Side-chain changes in a minibinder for a Pseudobutyrivibrio WXG100 protein

The target is a Pseudobutyrivibrio protein of the WXG100 family (proteins of about 100 residues with a WXG motif).

Target sequence: MGAIKGTVADIARSGQQLVTFSEDLSAELASIKSTVDEIGEMTFGSASDKLLDVYYSLNEDLQKYVVELNTLGTNVQTSASNLETIDSEASANLSYEG

Starting binder sequence: MDEQEMIEEALEAIKETIKPELFEVIDDVESDAKKNPHHHKVTKKLKELAKKIKNLLKILKPSLRAMDKPLKMFKT

Here is the predicted structure of the unmutated complex.
């Protein structure tokens, strides 16, 4: 039972880490977008247009990754919470029923 | 296709776009900027962009590794 509690804590920490990564990535993407927009305002021509096109495509893929990472993180946190509940119920049952 | 394979494929496509395509275009914009009256401001912003992209990559790689253990737990 003690080993299960330690493992559940590690699982919960892993889920939080994934959520934190998704938040950090989202913030960095917003910062990058701000810089790309400034460059687009200062520049013109085919190279500038291509930069914006490449960035837009990349940002779309990165946003999908961020959503997937957040979803996995929250699912892991839910799983840790469920395992903690099961562990508590198993401990109570063993004490009561023998 | 399982969720881990989808995530890893998306990440690899992102890295392939960043390293060969995006940095090449940044260099092209810098070359064209010599014809721009804002040349020094453009060069400064391109250096900022390159730094932020490197920071993004520093977050992406550990995020993939952080998924290894949780994804294996769901498969067992």
């Amino acid at each position: 039972m003690g080993a299960i509690k330690g493992t559940v804590a590690d699982i919960a920490r892993s889920g939080q880490q994934l959520v934190t990564f998704s938040e950090d990535l989202s913030a960095e993407l917003a910062s990058i977008k701000s810089t790309v927009d400034e460059i687009g305002e200062m520049t013109f021509g085919s190279a500038s247009d291509k930069l914006l096109d490449v960035y837009y495509s990349l940002n779309e893929d990165l946003q999908k990754y961020v959503v997937e990472l957040n979803t996995l993180g929250t699912n892991v946190q839910t799983s840790a919470s469920n395992l903690e509940t099961i562990d508590s119920e198993a401990s109570a049952n063993l004490s009561y029923e023998g | 296709m399982d969720e881990q394979e989808m995530i890893e494929e998306a990440l690899e496509a992102i890295k392939e776009t960043i390293k060969p395509e995006l940095f090449e275009v940044i260099d092209d914009v810098e070359s064209d900027a010599k014809k721009n009256p804002h040349h020094h401001k453009v060069t400064k912003k391109l250096k900022e962009l390159a730094k932020k992209i490197k920071n993004l990559l520093k977050i992406l790689k550990p995020s993939l590794r952080a998924m290894d253990k949780p994804l294996k737990m769901f498969k067992t």

Every structure and outcome here is a computational prediction, and none has been confirmed by experiment.

By the best estimate available, does K52Q strengthen, weaken or preserve binding to the target? It preserves predicted binding, so the starting design remains the current lead. K52, in the binder's third helix, hydrogen-bonds to the target's S31 and T35 and lies against I32. Glutamine keeps the T35 bond and the I32 contact but lets go of S31. Neither the positive charge nor the bonding to S31 appears essential.

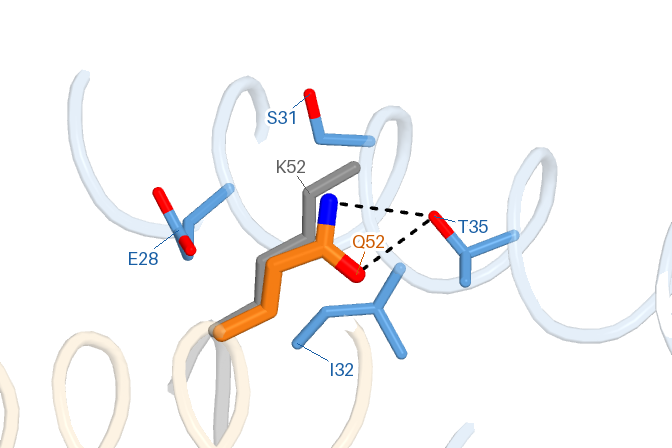
K52Q beside the target's E28, S31, I32 and T35, with the old side chain in gray, the new one in orange and target residues in blue. Each close-up shows one of several predicted models, with close polar atoms joined by dashes; only those that persist from model to model count as bonds in the text.

Does I18N leave the target bound more firmly than the current lead does? Yes, more firmly in the prediction, and the change is carried forward. I18, in the first helix, rests against the target's L58, whereas asparagine finds no lasting partner. Elsewhere, binder M1 reaches target L72, M6 meets E68 and E9 forms a salt bridge with K64, while binder M67 leaves target L18. The benefit may come from the first helix settling differently, since the asparagine adds no contact itself.

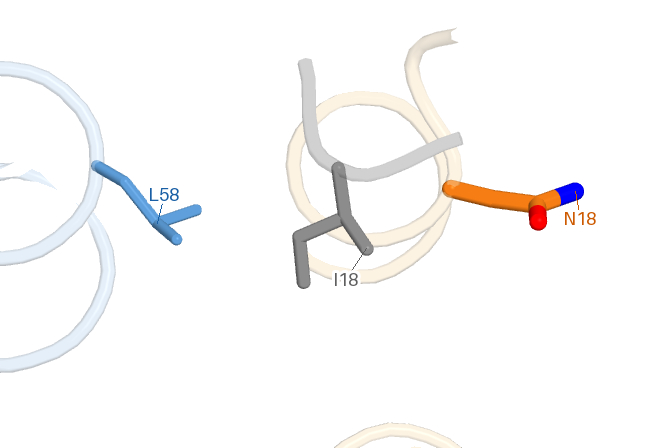
I18N with the target's L58.

Is the A66L variant a stronger or weaker binder than the current lead? Weaker, as modelled. A66, in the third helix, sits against the target's Q17 and F21. Leucine keeps both and extends to S14 and L18, but binder P70 loses its own contact with L18. The larger side chain probably crowds a spot that alanine already fits.

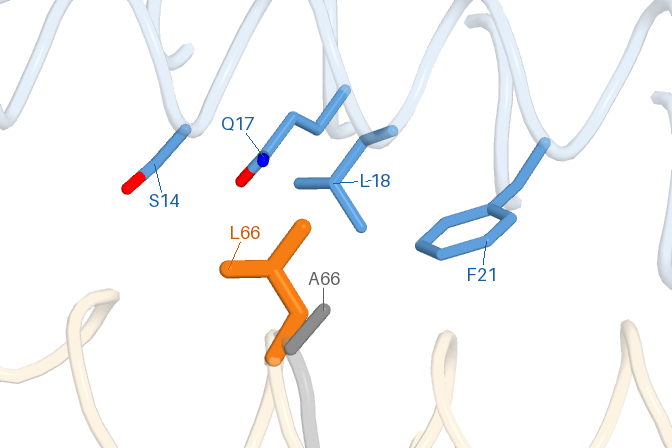
A66L among the target's S14, Q17, L18 and F21.

Is A66E a gain-of-affinity change? No, it reduces predicted affinity. Glutamate reaches the same target residues as leucine and adds a hydrogen bond to S14. Again binder P70 parts from target L18, and binder L71 also leaves target L72. A greasy replacement and a charged one both fare worse than alanine, which points to size as the shared problem.

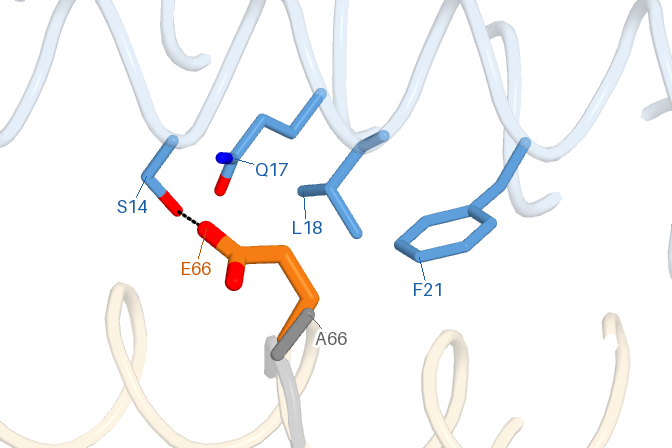
A66E among the target's S14, Q17, L18 and F21.

Does P70A improve binding, or is it a liability? It is a predicted liability. The proline ring, late in the third helix, nestles against the target's S14, L18 and V76, which alanine only grazes. The binder's M1, E9 and L56 also lose their contacts with target L72, K64 and L62, respectively. Alanine usually suits a helix better than proline, but here the ring's fit, and perhaps its effect on the backbone, seems to matter more.

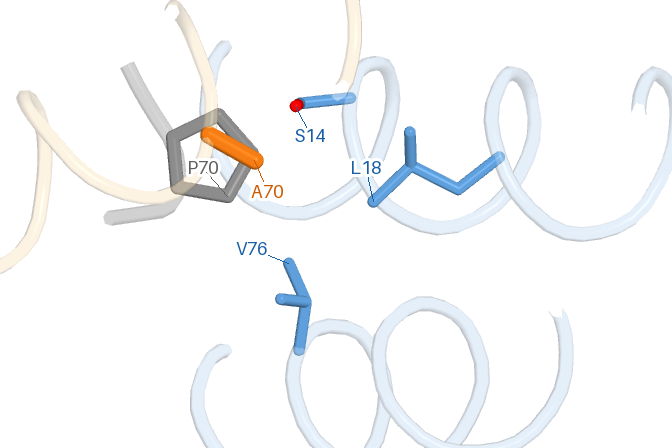
P70A with the target's S14, L18 and V76.

Imagine a binder that differs from the current lead only by E21L. How would its affinity compare? Its predicted affinity is far lower. E21, in the second helix, forms a salt bridge with the target's K50 and touches V54. Leucine keeps only V54. Binder I14 and L64 gain contacts with target L62 and Y65, while binder M1 and E9 lose their partners. The likeliest cause is the missing charge pair, which a hydrocarbon side chain cannot replace.

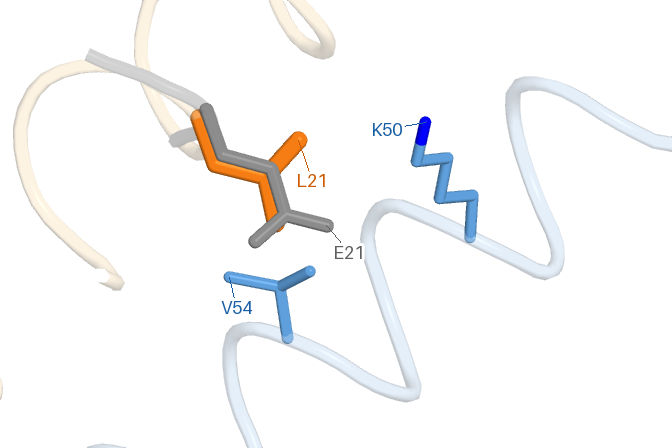
E21L with the target's K50 and V54.

Would I53W be expected to strengthen, weaken or preserve binding? It weakens binding, by this estimate. I53, in the third helix, only brushes the target's I32, while tryptophan contacts I32, L58 and L62. Binder T17, L22 and L56 pick up target leucines too, though the pairings of binder M1 with target L72 and binder E9 with target K64 disappear. The added hydrophobic contact looks attractive, but fitting so large a ring may push the helices away from a better arrangement.

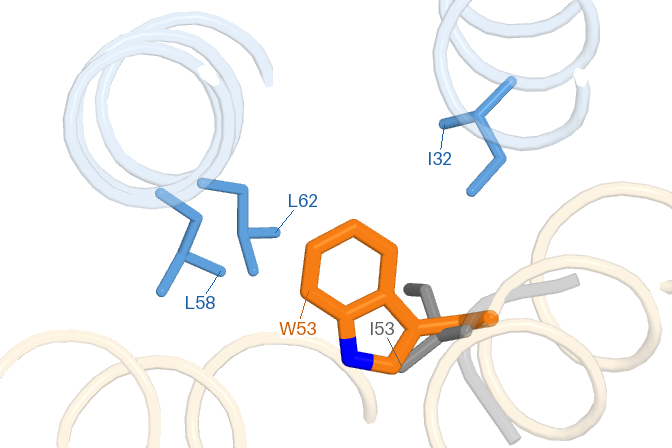
I53W with the target's I32, L58 and L62.

With K52Y, is the target held more firmly than by the current lead? No, about as firmly in the model, so the lysine stays. Tyrosine lies along the target's S31, I32 and T35 without lysine's hydrogen bonds. Binder L49 gains target I32, and binder K45 loses target M42. Together with the glutamine result, this suggests a tolerant position where quite different side chains can cover the same patch.

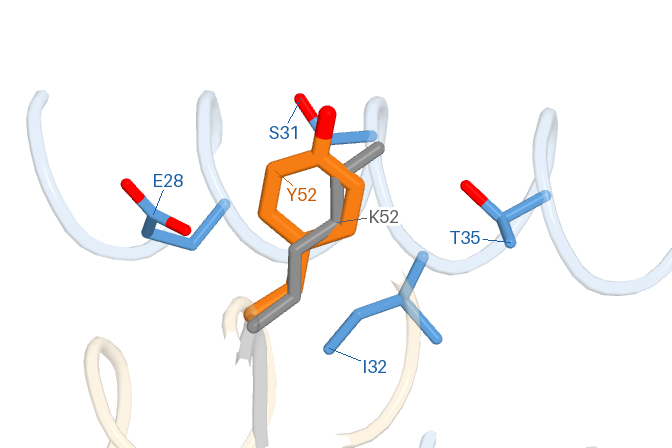
K52Y beside the target's E28, S31, I32 and T35.

Does V25W make a stronger or weaker binder than the current lead? A much weaker one, by prediction. V25, in the second helix, fits against the target's K50 and L51. Tryptophan trades L51 for V54, and the salt bridge between binder E21 and target K50 breaks. The bulky ring plausibly disrupts both the close fit and the neighboring charge pair, the same pair that is lost with E21L.

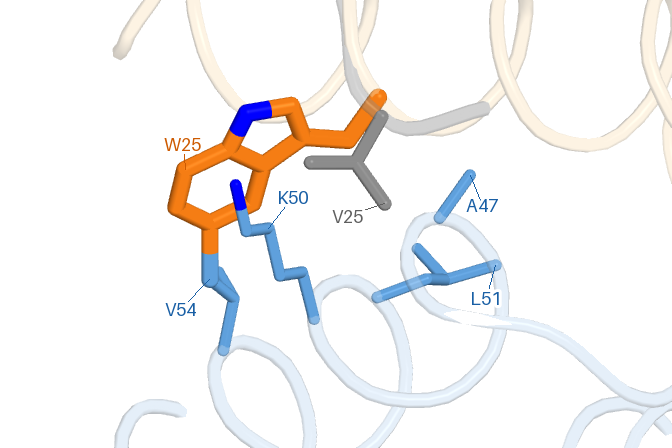
V25W with the target's A47, K50, L51 and V54.

Does S63M bring a gain in affinity? No, computed affinity falls sharply. S63, in the third helix, touches the target's F21 and hydrogen-bonds to Y65. Methionine keeps F21 and reaches L69, but has no hydroxyl to offer Y65. Binder I59 and M67 gain target E28 and L18, while binder M1 and E9 lose their partners. Even among hydrophobic neighbors, this spot seems to call for a small side chain that can pair with the tyrosine.

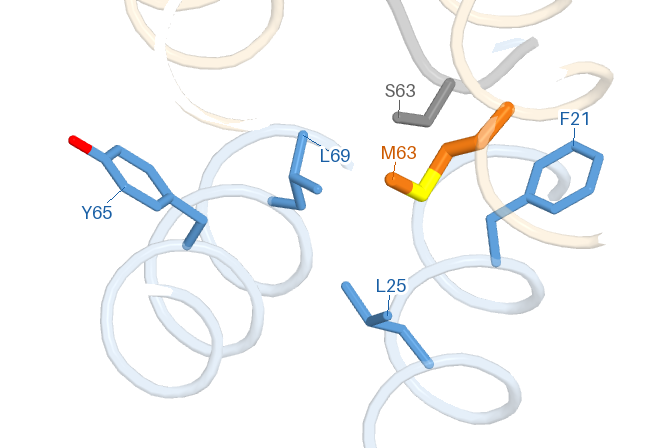
S63M among the target's F21, L25, Y65 and L69.

Is E9W a help to binding or a liability? A liability, according to the prediction. E9, in the first helix, forms a salt bridge with the target's K64 but also sits near the like-charged E68. Tryptophan lies against both and removes the attraction and the repulsion together. A large aromatic ring may be a poor match for this charged surface, though one variant cannot separate that effect from the loss of the bridge.

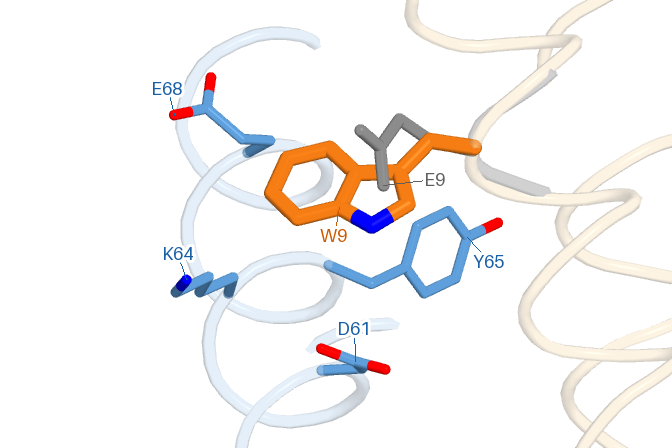
E9W with the target's D61, K64, Y65 and E68.

Suppose L64I is the only difference from the current lead. How does affinity compare? It is predicted to be lower. Leucine and isoleucine at this third-helix position both make only glancing contact with the target's Y65, so local contacts do not explain the result. Farther away, binder M1, E9 and L56 lose target L72, K64 and L62. Isoleucine branches close to the backbone and might subtly alter the helix, but that is conjecture.

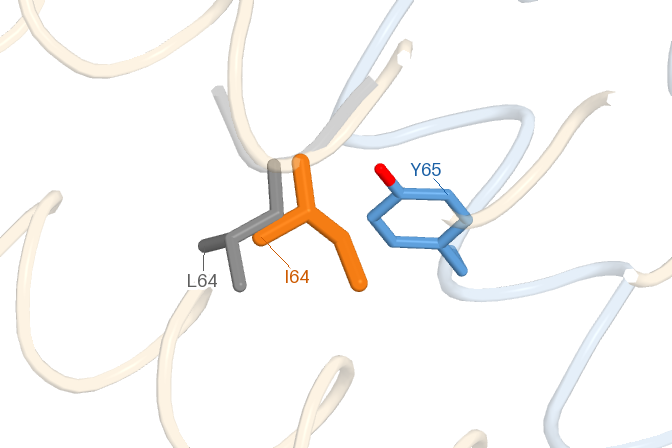
L64I with the target's Y65.

What is the best estimate for E9K: does it strengthen, weaken or preserve binding? It preserves binding, by this estimate, and the current lead stands. Lysine gives up the salt bridge with the target's K64 and rests against E68, now an opposite charge, while binder M1 leaves target L72. The bridge is evidently dispensable. Since either charge serves and tryptophan does worse, the position seems to prefer a flexible, polar side chain.

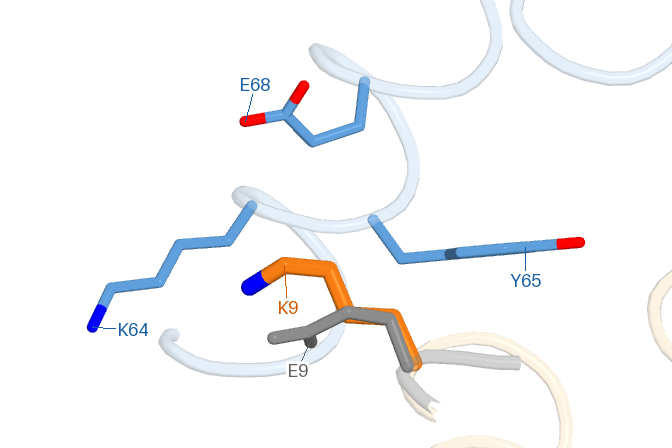
E9K with the target's K64, Y65 and E68.

Does L49V hold the target more firmly than the current lead does? Yes, more firmly as modelled, and it joins I18N in the new lead. L49, in the third helix, contacts the target's V36, I39 and L51, whereas the shorter valine contacts T35 and V36. Binder A13 gains target L62 and binder K52 gains target E28. Binder E9 loses its salt bridge, K52 its bond to the target's S31 backbone, and L60 its contact with target L62. A smaller hydrophobic residue may let the helices seat better, although the contacts alone do not settle why.

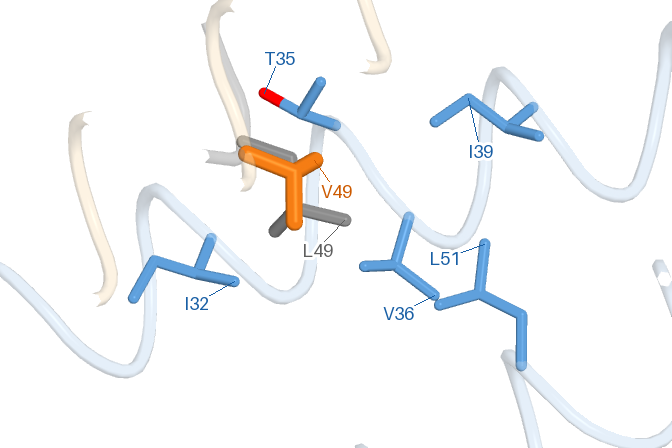
L49V among the target's I32, T35, V36, I39 and L51.

Is the L22K variant a stronger or weaker binder than the current lead? Far weaker, in the prediction. L22, in the second helix, touches the target's V54, and lysine still does. The interface shifts around it, however: binder A13 loses target L62 and Y65, while binder L46 gains target S48 and L51 and binder V49 gains L51. A charge at this hydrophobic spot probably unsettles how the binder sits.

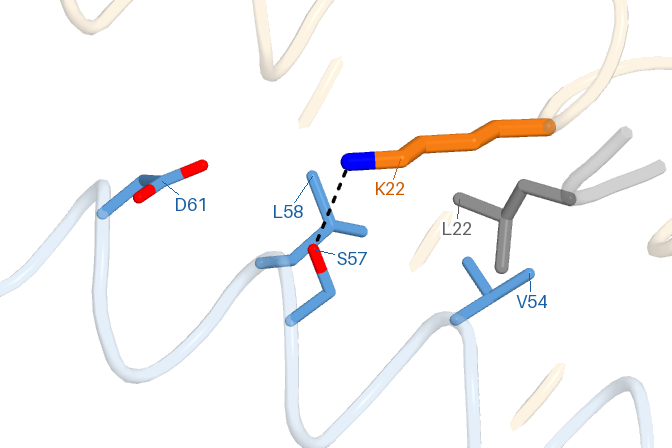
L22K with the target's V54, S57, L58 and D61, with the old binder superimposed on the new pose.

Is L22I a gain-of-affinity change? No, predicted affinity is about the same, and the leucine stays. Isoleucine keeps the target's V54 and adds Y55, while binder M6 gains target Y65 and L69. Set beside the lysine result, this suggests that hydrophobic character matters more at position 22 than exact shape.

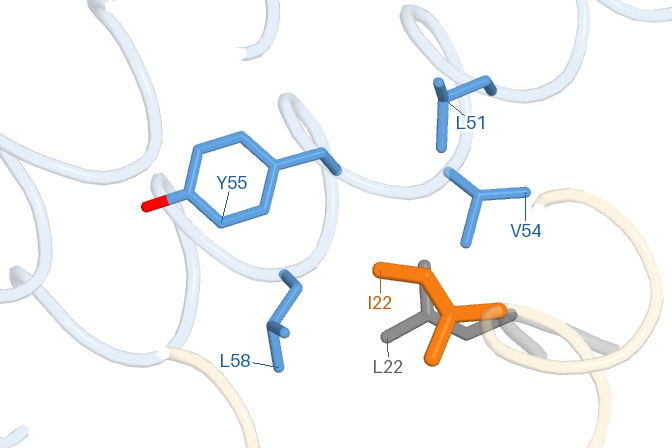
L22I with the target's L51, V54, Y55 and L58.

The best design overall is I18N/L49V, predicted to bind far better than the start, with a confidently modelled interface.

Final binder sequence: MDEQEMIEEALEAIKETNKPELFEVIDDVESDAKKNPHHHKVTKKLKEVAKKIKNLLKILKPSLRAMDKPLKMFKT

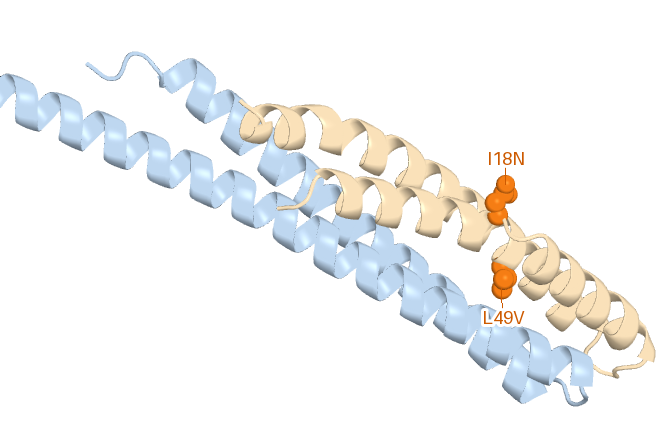
The final complex, with the target in pale blue, the binder in pale orange and the side chains that differ from the start as orange spheres.

The predictions favor a binder whose long third helix follows the target's hydrophobic surface. Binder L46, V49, L56, I59 and L60 cover a stretch that includes target I39, V36, I32, L29 and L25, and binder M67, L71 and F74 continue across target L69, L72 and V76. Within this helix, the favored choices are valine over leucine at 49, a small hydrogen-bonding serine at 63 for target Y65, alanine at 66 beside target F21, and proline at 70 against target S14, L18 and V76.

In the second helix, the predictions favor glutamate at 21 to pair with target K50, an aliphatic residue at 22 against target V54, and a compact valine at 25 against target L51. In the first, asparagine does better than isoleucine at 18 despite having no steady contact. Position 9 accepts either charge, and position 52 in the third helix accepts lysine, glutamine or tyrosine.

The changes to avoid, on these predictions, are tryptophan at 9, 25 or 53, larger side chains at 63 or 66, lysine at 22, isoleucine at 64, and loss of the glutamate at 21 or the proline at 70. Against this target, a side chain that fits the available space tends to do better than one that simply touches more.